# Recognition of UPF0102 protein ENS81_13935 by a minibinder

A proline sits between a methionine and a cysteine in the target, UPF0102 protein ENS81_13935 from a Planctomycetota bacterium, just where a loop runs into a strand. Its nonpolar ring has aspartates and leucines nearby, making a site of mixed chemical character.

Target sequence: MKLSAKARAAEDAAADFLRRRGYKIAQRNFATRLGEIDIVALDDAMVVFVEVKSRSADDFGAPEVAVDKAKRARLRRVAQLFLERHNLTDMPCRFDVIALTRAPSGEGWDIELFQDAF

Starting binder, 67 residues: MTIEERAKEAYEKARELIKKHGYIGPAGIRATPKAEKKITVPWDDAPEEVKEYFRQAAERFEKYLEQ

All structures here are computed models, and all binding outcomes are predictions drawn from them rather than measurements. Each variant is made from, and compared with, the best design so far, called the parent sequence.

## Variant 1: p.Ala10Gln

Ala10 lies in the binder's first helix; its contacts are unknown because the starting design has no reliable pose. With glutamine, the modelled interaction gets stronger. Gln10 rests against target Ala45 and hydrogen-bonds to its backbone, so the longer, polar side chain probably supplies an anchor. This variant becomes the parent sequence.

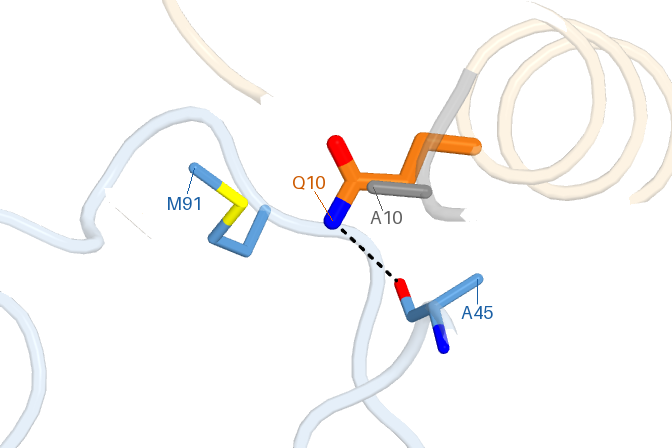
The p.Ala10Gln mutation near target Ala45 and Met91, with the old side chain gray, the new one orange and target residues blue. The close-ups each come from a single predicted structure, whose polar contacts are dashed; the discussion ignores those that don't recur across predictions.

## Variant 2: p.Arg6Leu and p.Glu9Asp

In the same helix, Arg6 hydrogen-bonds to the backbone of target Asp44, while Glu9 lies near that residue's like charge and touches target Ala45. The pair of mutations is disfavored by the calculation, and no pose is dependable. Leucine cannot keep the hydrogen bond and aspartate has less reach, but their effects cannot be separated here.

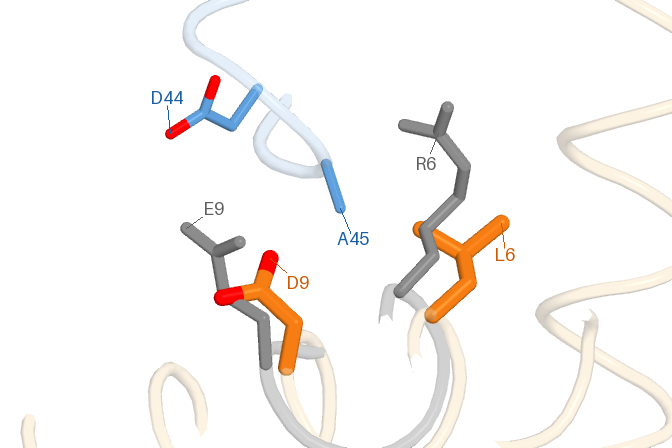
The p.Arg6Leu and p.Glu9Asp mutations beside target Asp44 and Ala45.

## Variant 3: p.Met1Ile, p.Pro26Met and p.Phe61Tyr

The binder's Met1 touches target Asp44, and its loop residue Pro26 lies against Arg76, Ala79, Gln80, Leu83, Cys93 and Phe95. Phe61, in the third helix, nestles among target Leu42, Asp44, Ala45 and Met91. Predicted binding is weaker, with the placement uncertain. A loop loosened by losing proline, or a hydroxyl added in nonpolar surroundings, could be responsible.

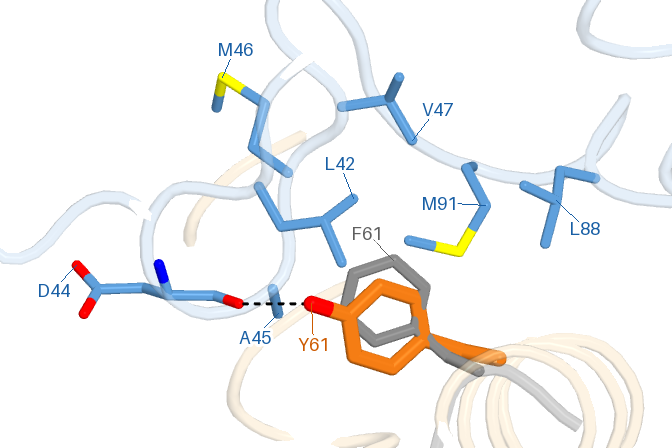
The p.Phe61Tyr mutation among target residues including Leu42, Leu88 and Met91.

## Variant 4: p.Ala57Arg

Ala57, in the binder's third helix, only grazes target Asp90 and Met91. Arginine here comes out far behind in the prediction, and the model finds no convincing arrangement. Although a positive charge might seem to suit Asp90, there is probably too little room for so long a side chain.

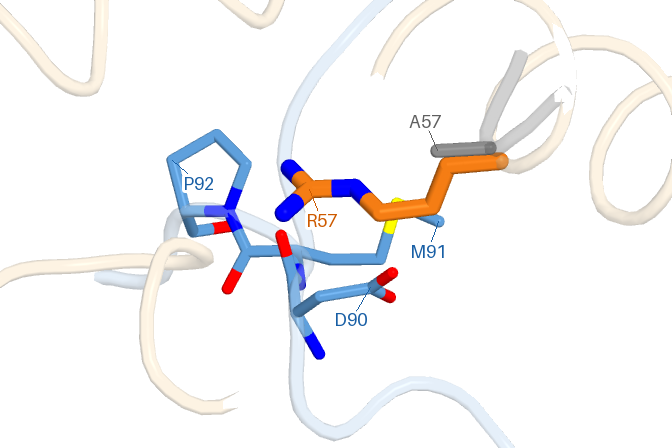
The p.Ala57Arg mutation with target Asp90, Met91 and Pro92.

## Variant 5: p.Leu17Gln and p.Ala57Thr

Leu17, on the first helix, leans on target Pro92, and Ala57 brushes target Asp90 and Met91. The modelled interaction gets weaker and the pose becomes doubtful. Glutamine may cover the proline ring less well than leucine, or branched threonine may crowd position 57.

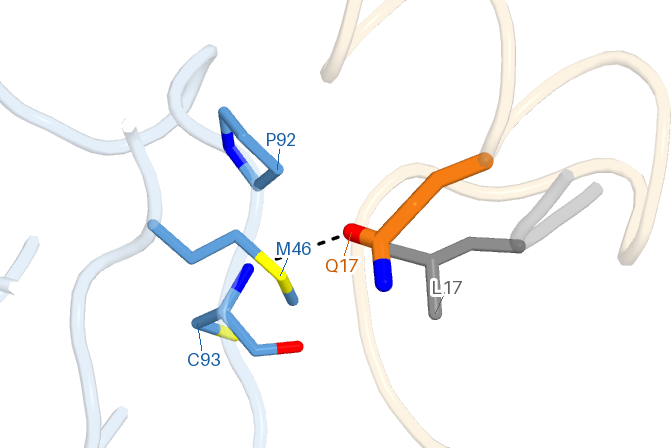
The p.Leu17Gln mutation near target Met46, Pro92 and Cys93.

## Variant 6: p.Lys13Phe and p.Lys20Asn

Both lysines belong to the first helix: Lys13 lies across target Met46 and Pro92, and Lys20 forms a salt bridge with target Asp116. Predicted binding is much weaker, with no trustworthy pose. Asparagine gives up the charge pairing, and a rigid ring may not fit where lysine's flexible chain does.

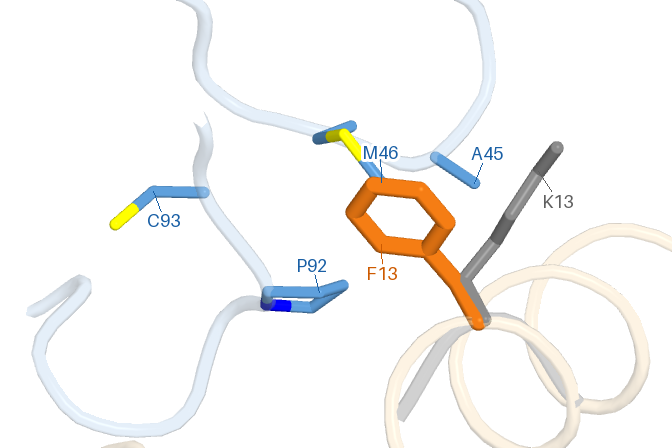
The p.Lys13Phe mutation with target Ala45, Met46, Pro92 and Cys93.

## Variant 7: p.Ile24Val, p.Tyr53Ala and p.Glu66Tyr

The binder's loop residue Ile24 shares a backbone hydrogen bond with target Cys93. In the third helix, Tyr53 touches and hydrogen-bonds to target Asp90, and Glu66 skims target Lys24. This combination falls behind in the prediction and cannot be placed with confidence. Valine keeps the same backbone groups, so losing the tyrosine is a more plausible cause, though it is not isolated.

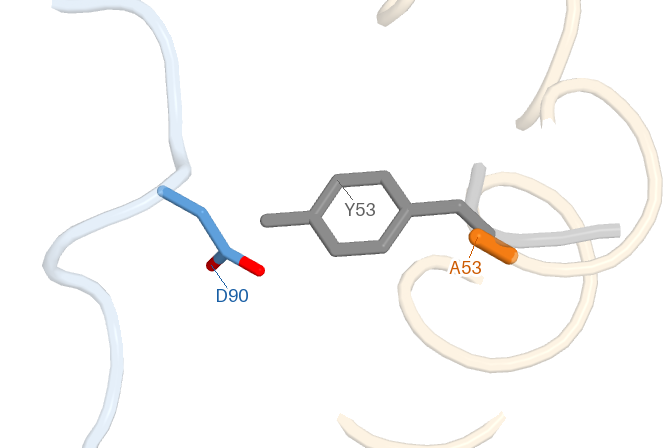
The p.Tyr53Ala mutation opposite target Asp90.

## Variant 8: p.Phe61Asp

The binder's Phe61 fills the space among target Leu42, Asp44, Ala45 and Met91. The calculation strongly disfavors aspartate, and no reliable complex emerges. The likely penalty is twofold: the ring's nonpolar packing disappears, and a negative charge arrives near Asp44.

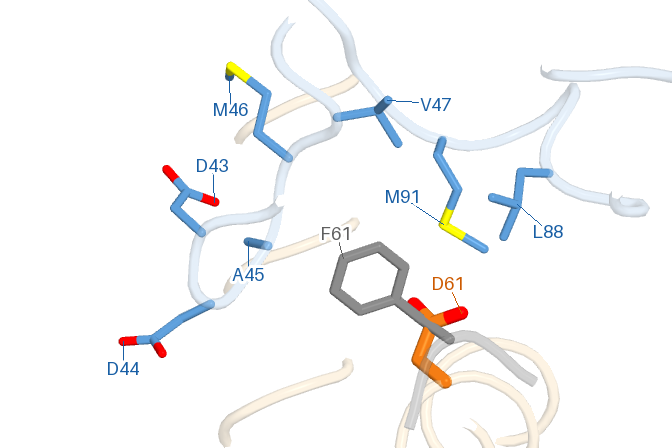
The p.Phe61Asp mutation among target residues including Asp44, Ala45, Leu88 and Met91.

## Variant 9: p.Leu65Tyr

Leu65, late in the third helix, contacts target Lys24 and Leu42, and its backbone hydrogen-bonds to Lys24. Tyrosine weakens the modelled interaction and leaves the pose unresolved. Its larger, flatter side chain may fit poorly against Leu42.

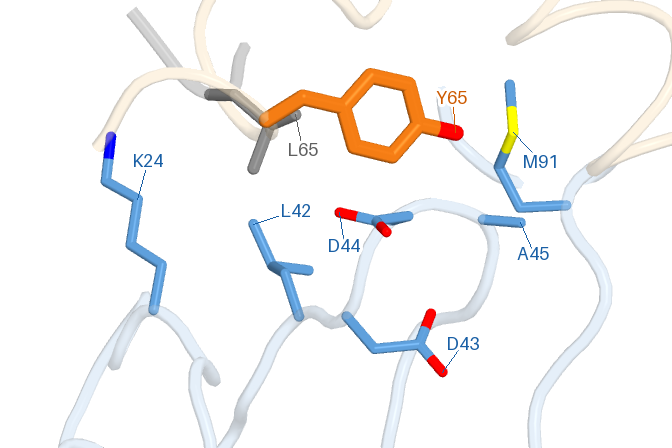
The p.Leu65Tyr mutation near target Lys24 and Leu42.

## Variant 10: p.Ile29Val

Ile29, in a binder loop, touches Gln80 on a target helix. Predicted binding is essentially unchanged. Val29 keeps that contact and also meets target Arg76 and Arg77, suggesting that either branched side chain serves. The parent sequence retains isoleucine.

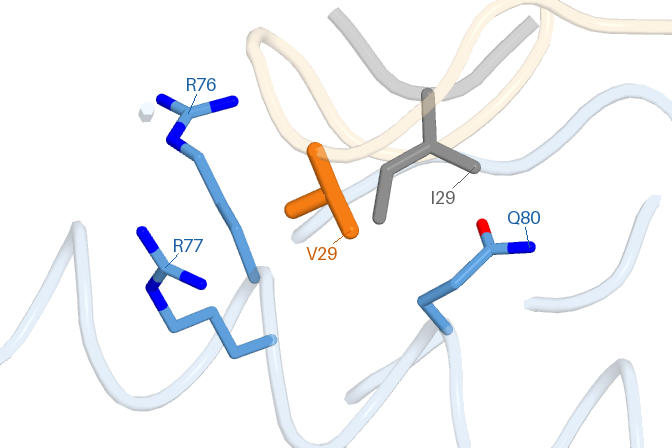
The p.Ile29Val mutation with target Arg76, Arg77 and Gln80.

## Variant 11: p.Tyr64Glu

The third helix sets Tyr64 against target Ala26, Leu42, His86 and Leu88. Glutamate is disfavored by the calculation, which no longer settles on a pose. A broad ring probably suits this largely nonpolar patch better than a carboxylate, which is costly to remove from water.

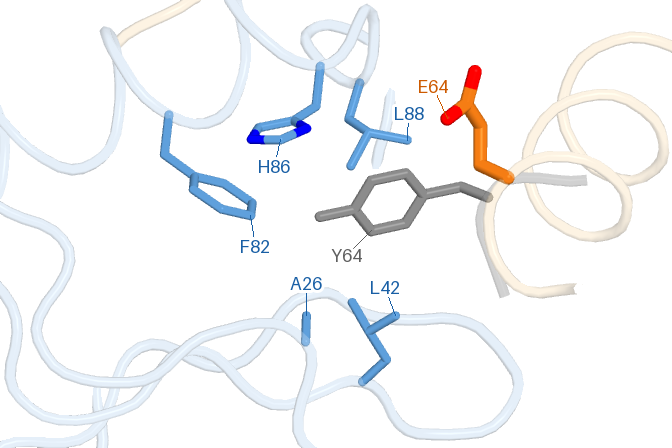
The p.Tyr64Glu mutation with target Ala26, Leu42, Phe82, His86 and Leu88.

## Variant 12: p.Lys13Asp, p.Lys20Phe and p.Tyr53Asn

The binder's Lys13 covers target Met46 and Pro92, Lys20 pairs with Asp116, and Tyr53 hydrogen-bonds to Asp90. The modelled interaction gets far weaker, and the binder's position is uncertain. Stripping positive charge and adding an acid probably suits this aspartate-rich surface badly, but no single mutation can be blamed.

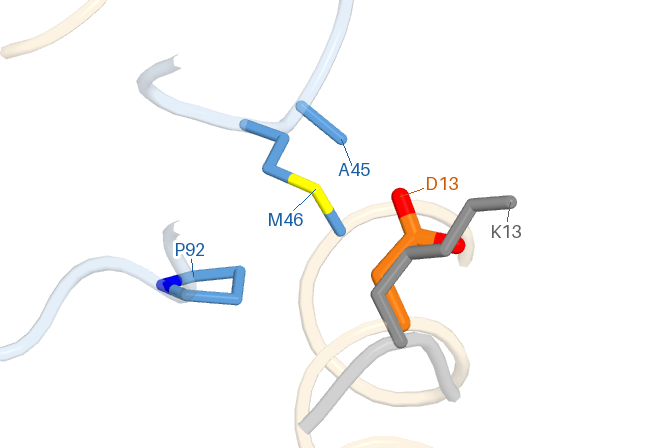
The p.Lys13Asp mutation near target Ala45, Met46 and Pro92.

## Variant 13: p.Arg6Leu and p.Gln10Ala

In the first helix, Arg6 and Gln10 hydrogen-bond to the backbones of target Asp44 and Ala45, respectively, and Gln10 also rests on Ala45. The variant comes out far ahead in the prediction and becomes the parent sequence. Leu6 scarcely reaches Ala45, while Ala10 sits against target Pro92. Elsewhere, the binder's Leu17 gains contact with Met46, Ala57 settles on Asp90, and His21 hydrogen-bonds to Asp116.

Because Ala10 is restored, Leu6 is the only difference from the starting design and accounts for the gain over it, though its faint contact does not explain why. Perhaps the helix seats better with both Leu6 and Ala10. Context evidently matters, since Leu6 alongside Asp9 and Gln10 is disfavored in variant 2.

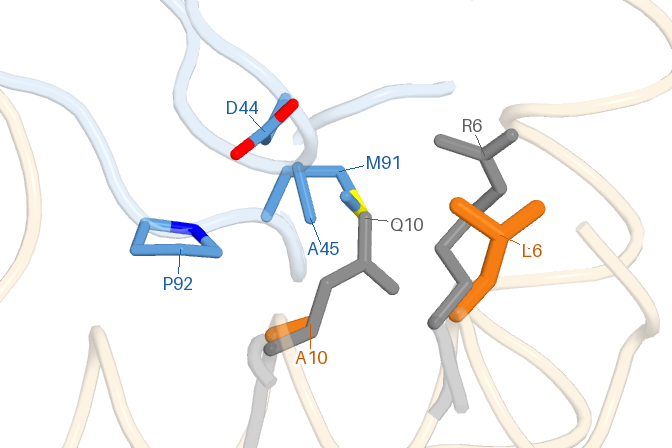
The p.Arg6Leu and p.Gln10Ala mutations with target Asp44, Ala45, Met91 and Pro92.

## Variant 14: p.Lys20Arg

The binder's Lys20 lies against target Asp116 and forms a salt bridge with it. The prediction comes out about level. Arg20 keeps both interactions, which suggests that the positive charge matters more than the group carrying it. Lysine stays in the parent sequence.

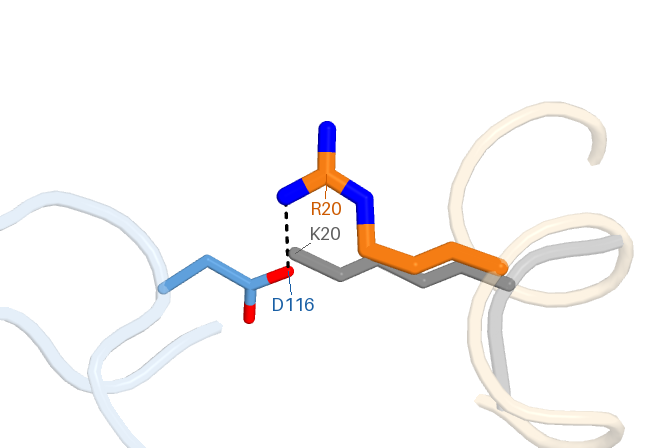
The p.Lys20Arg mutation opposite target Asp116.

## Variant 15: p.His21Lys and p.Phe61Met

His21, in the first helix, hydrogen-bonds to target Asp116, and Phe61 now contacts target Leu42, Ala45, Leu88 and Met91. Predicted binding is much weaker. Lys21 forms a salt bridge with Asp116, but the binder's Lys20 loses its own. Met61 no longer reaches Ala45, and the binder's Ala10 and Leu17 leave Pro92 and Met46, respectively. New contacts with target Asp90 and Arg77 do not compensate. Competition between the lysines or poorer filling by methionine may shift the binder.

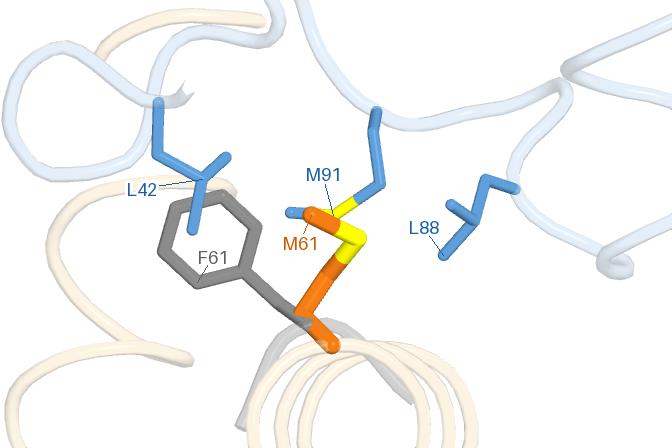
The p.Phe61Met mutation among target Leu42, Leu88 and Met91.

## Variant 16: p.Ala27Trp, p.Tyr53Arg and p.Gln67Tyr

The binder's loop residues Ala27 and Gln67 only brush target Arg76 and His86, respectively, while Tyr53 touches and hydrogen-bonds to Asp90. The calculation disfavors this set. Trp27 lies on target Thr89 and Asp90, Arg53 forms a salt bridge with Asp90, and Tyr67 grazes Lys24. Despite further gains at target Ala45, Asn87 and Met91, the binder's Pro26 loses Ala79, Gln80 and Leu83. The bulky tryptophan may pull the loop off that helix, though its role is not isolated.

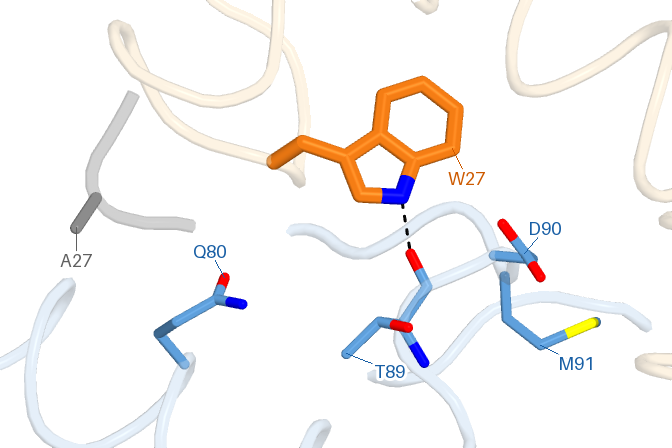
The p.Ala27Trp mutation with target Gln80, Thr89, Asp90 and Met91.

## Variant 17: p.Glu9Asp, p.Ala14Gln and p.Arg60Lys

In the first helix, Glu9 touches target Ala45 close to the like charge of Asp44, and Ala14 just reaches Pro92. In the third, Arg60 contacts target Asn87 and forms a salt bridge with Asp90. The modelled interaction gets stronger, and these mutations are kept.

Asp9, still near Asp44, adds a hydrogen bond to the backbone of Ala45. Gln14 rests on Pro92, and Lys60 preserves the arginine's contacts. The binder's Lys13 gains a hydrogen bond to the backbone of target Asp43 and Met1 touches Asp44, while Leu65 stops packing against Lys24. A closer fit of the first helix is a plausible reason, but the credit cannot be divided.

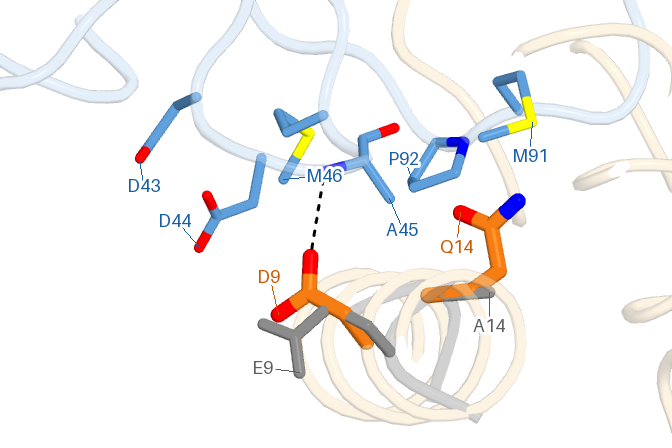
The p.Glu9Asp and p.Ala14Gln mutations near target Asp43, Asp44, Ala45, Met46, Met91 and Pro92.

## What the target asks of a binder

Variant 17 is the best design overall, carrying p.Arg6Leu, p.Glu9Asp, p.Ala14Gln and p.Arg60Lys. Its interface is modelled with confidence, and its predicted binding is far stronger than that of the starting design.

Final binder: MTIEELAKDAYEKQRELIKKHGYIGPAGIRATPKAEKKITVPWDDAPEEVKEYFRQAAEKFEKYLEQ

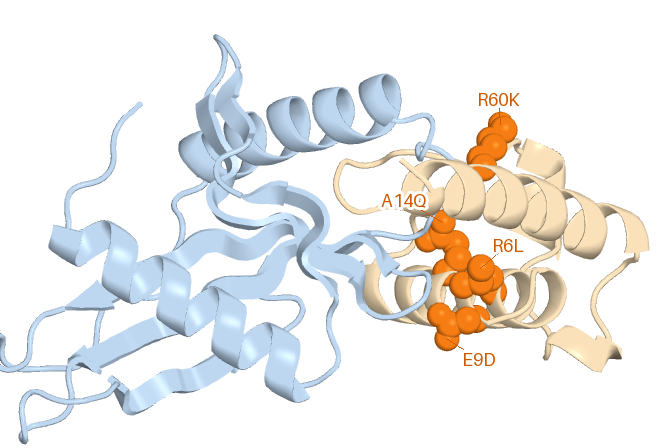
The final complex, with the target pale blue, the binder pale orange and side chains that differ from the start shown as orange spheres.

The predictions favor a first helix that surrounds target Pro92 with Ala10, Lys13, Gln14 and Leu17, with Lys13 and Leu17 also covering Met46. Leucine at binder position 6 is favored in company with the small Ala10. On the third helix, Phe61 and Tyr64 supply aromatic rings for the patch around target Leu42 and Leu88, with leucine preferred to tyrosine at 65. The binder's Pro26 adds loop packing against target Cys93 and Phe95.

Polar partners complete the modelled interface. Target Asp116 takes lysine or arginine at binder position 20, beside His21. Target Asp90 takes a hydrogen bond from Tyr53 and a positive side chain at 60, while the binder's Asp9 and Lys13 bond to the backbone of the target loop around Asp44.

The calculations argue against acids at binder positions 61 and 64 and a long side chain at 57. Less directly, they discourage removing the positive charges at 13 and 20 or disturbing the loop around Pro26. They also caution against adding a salt bridge or bulky group when established packing is lost in exchange.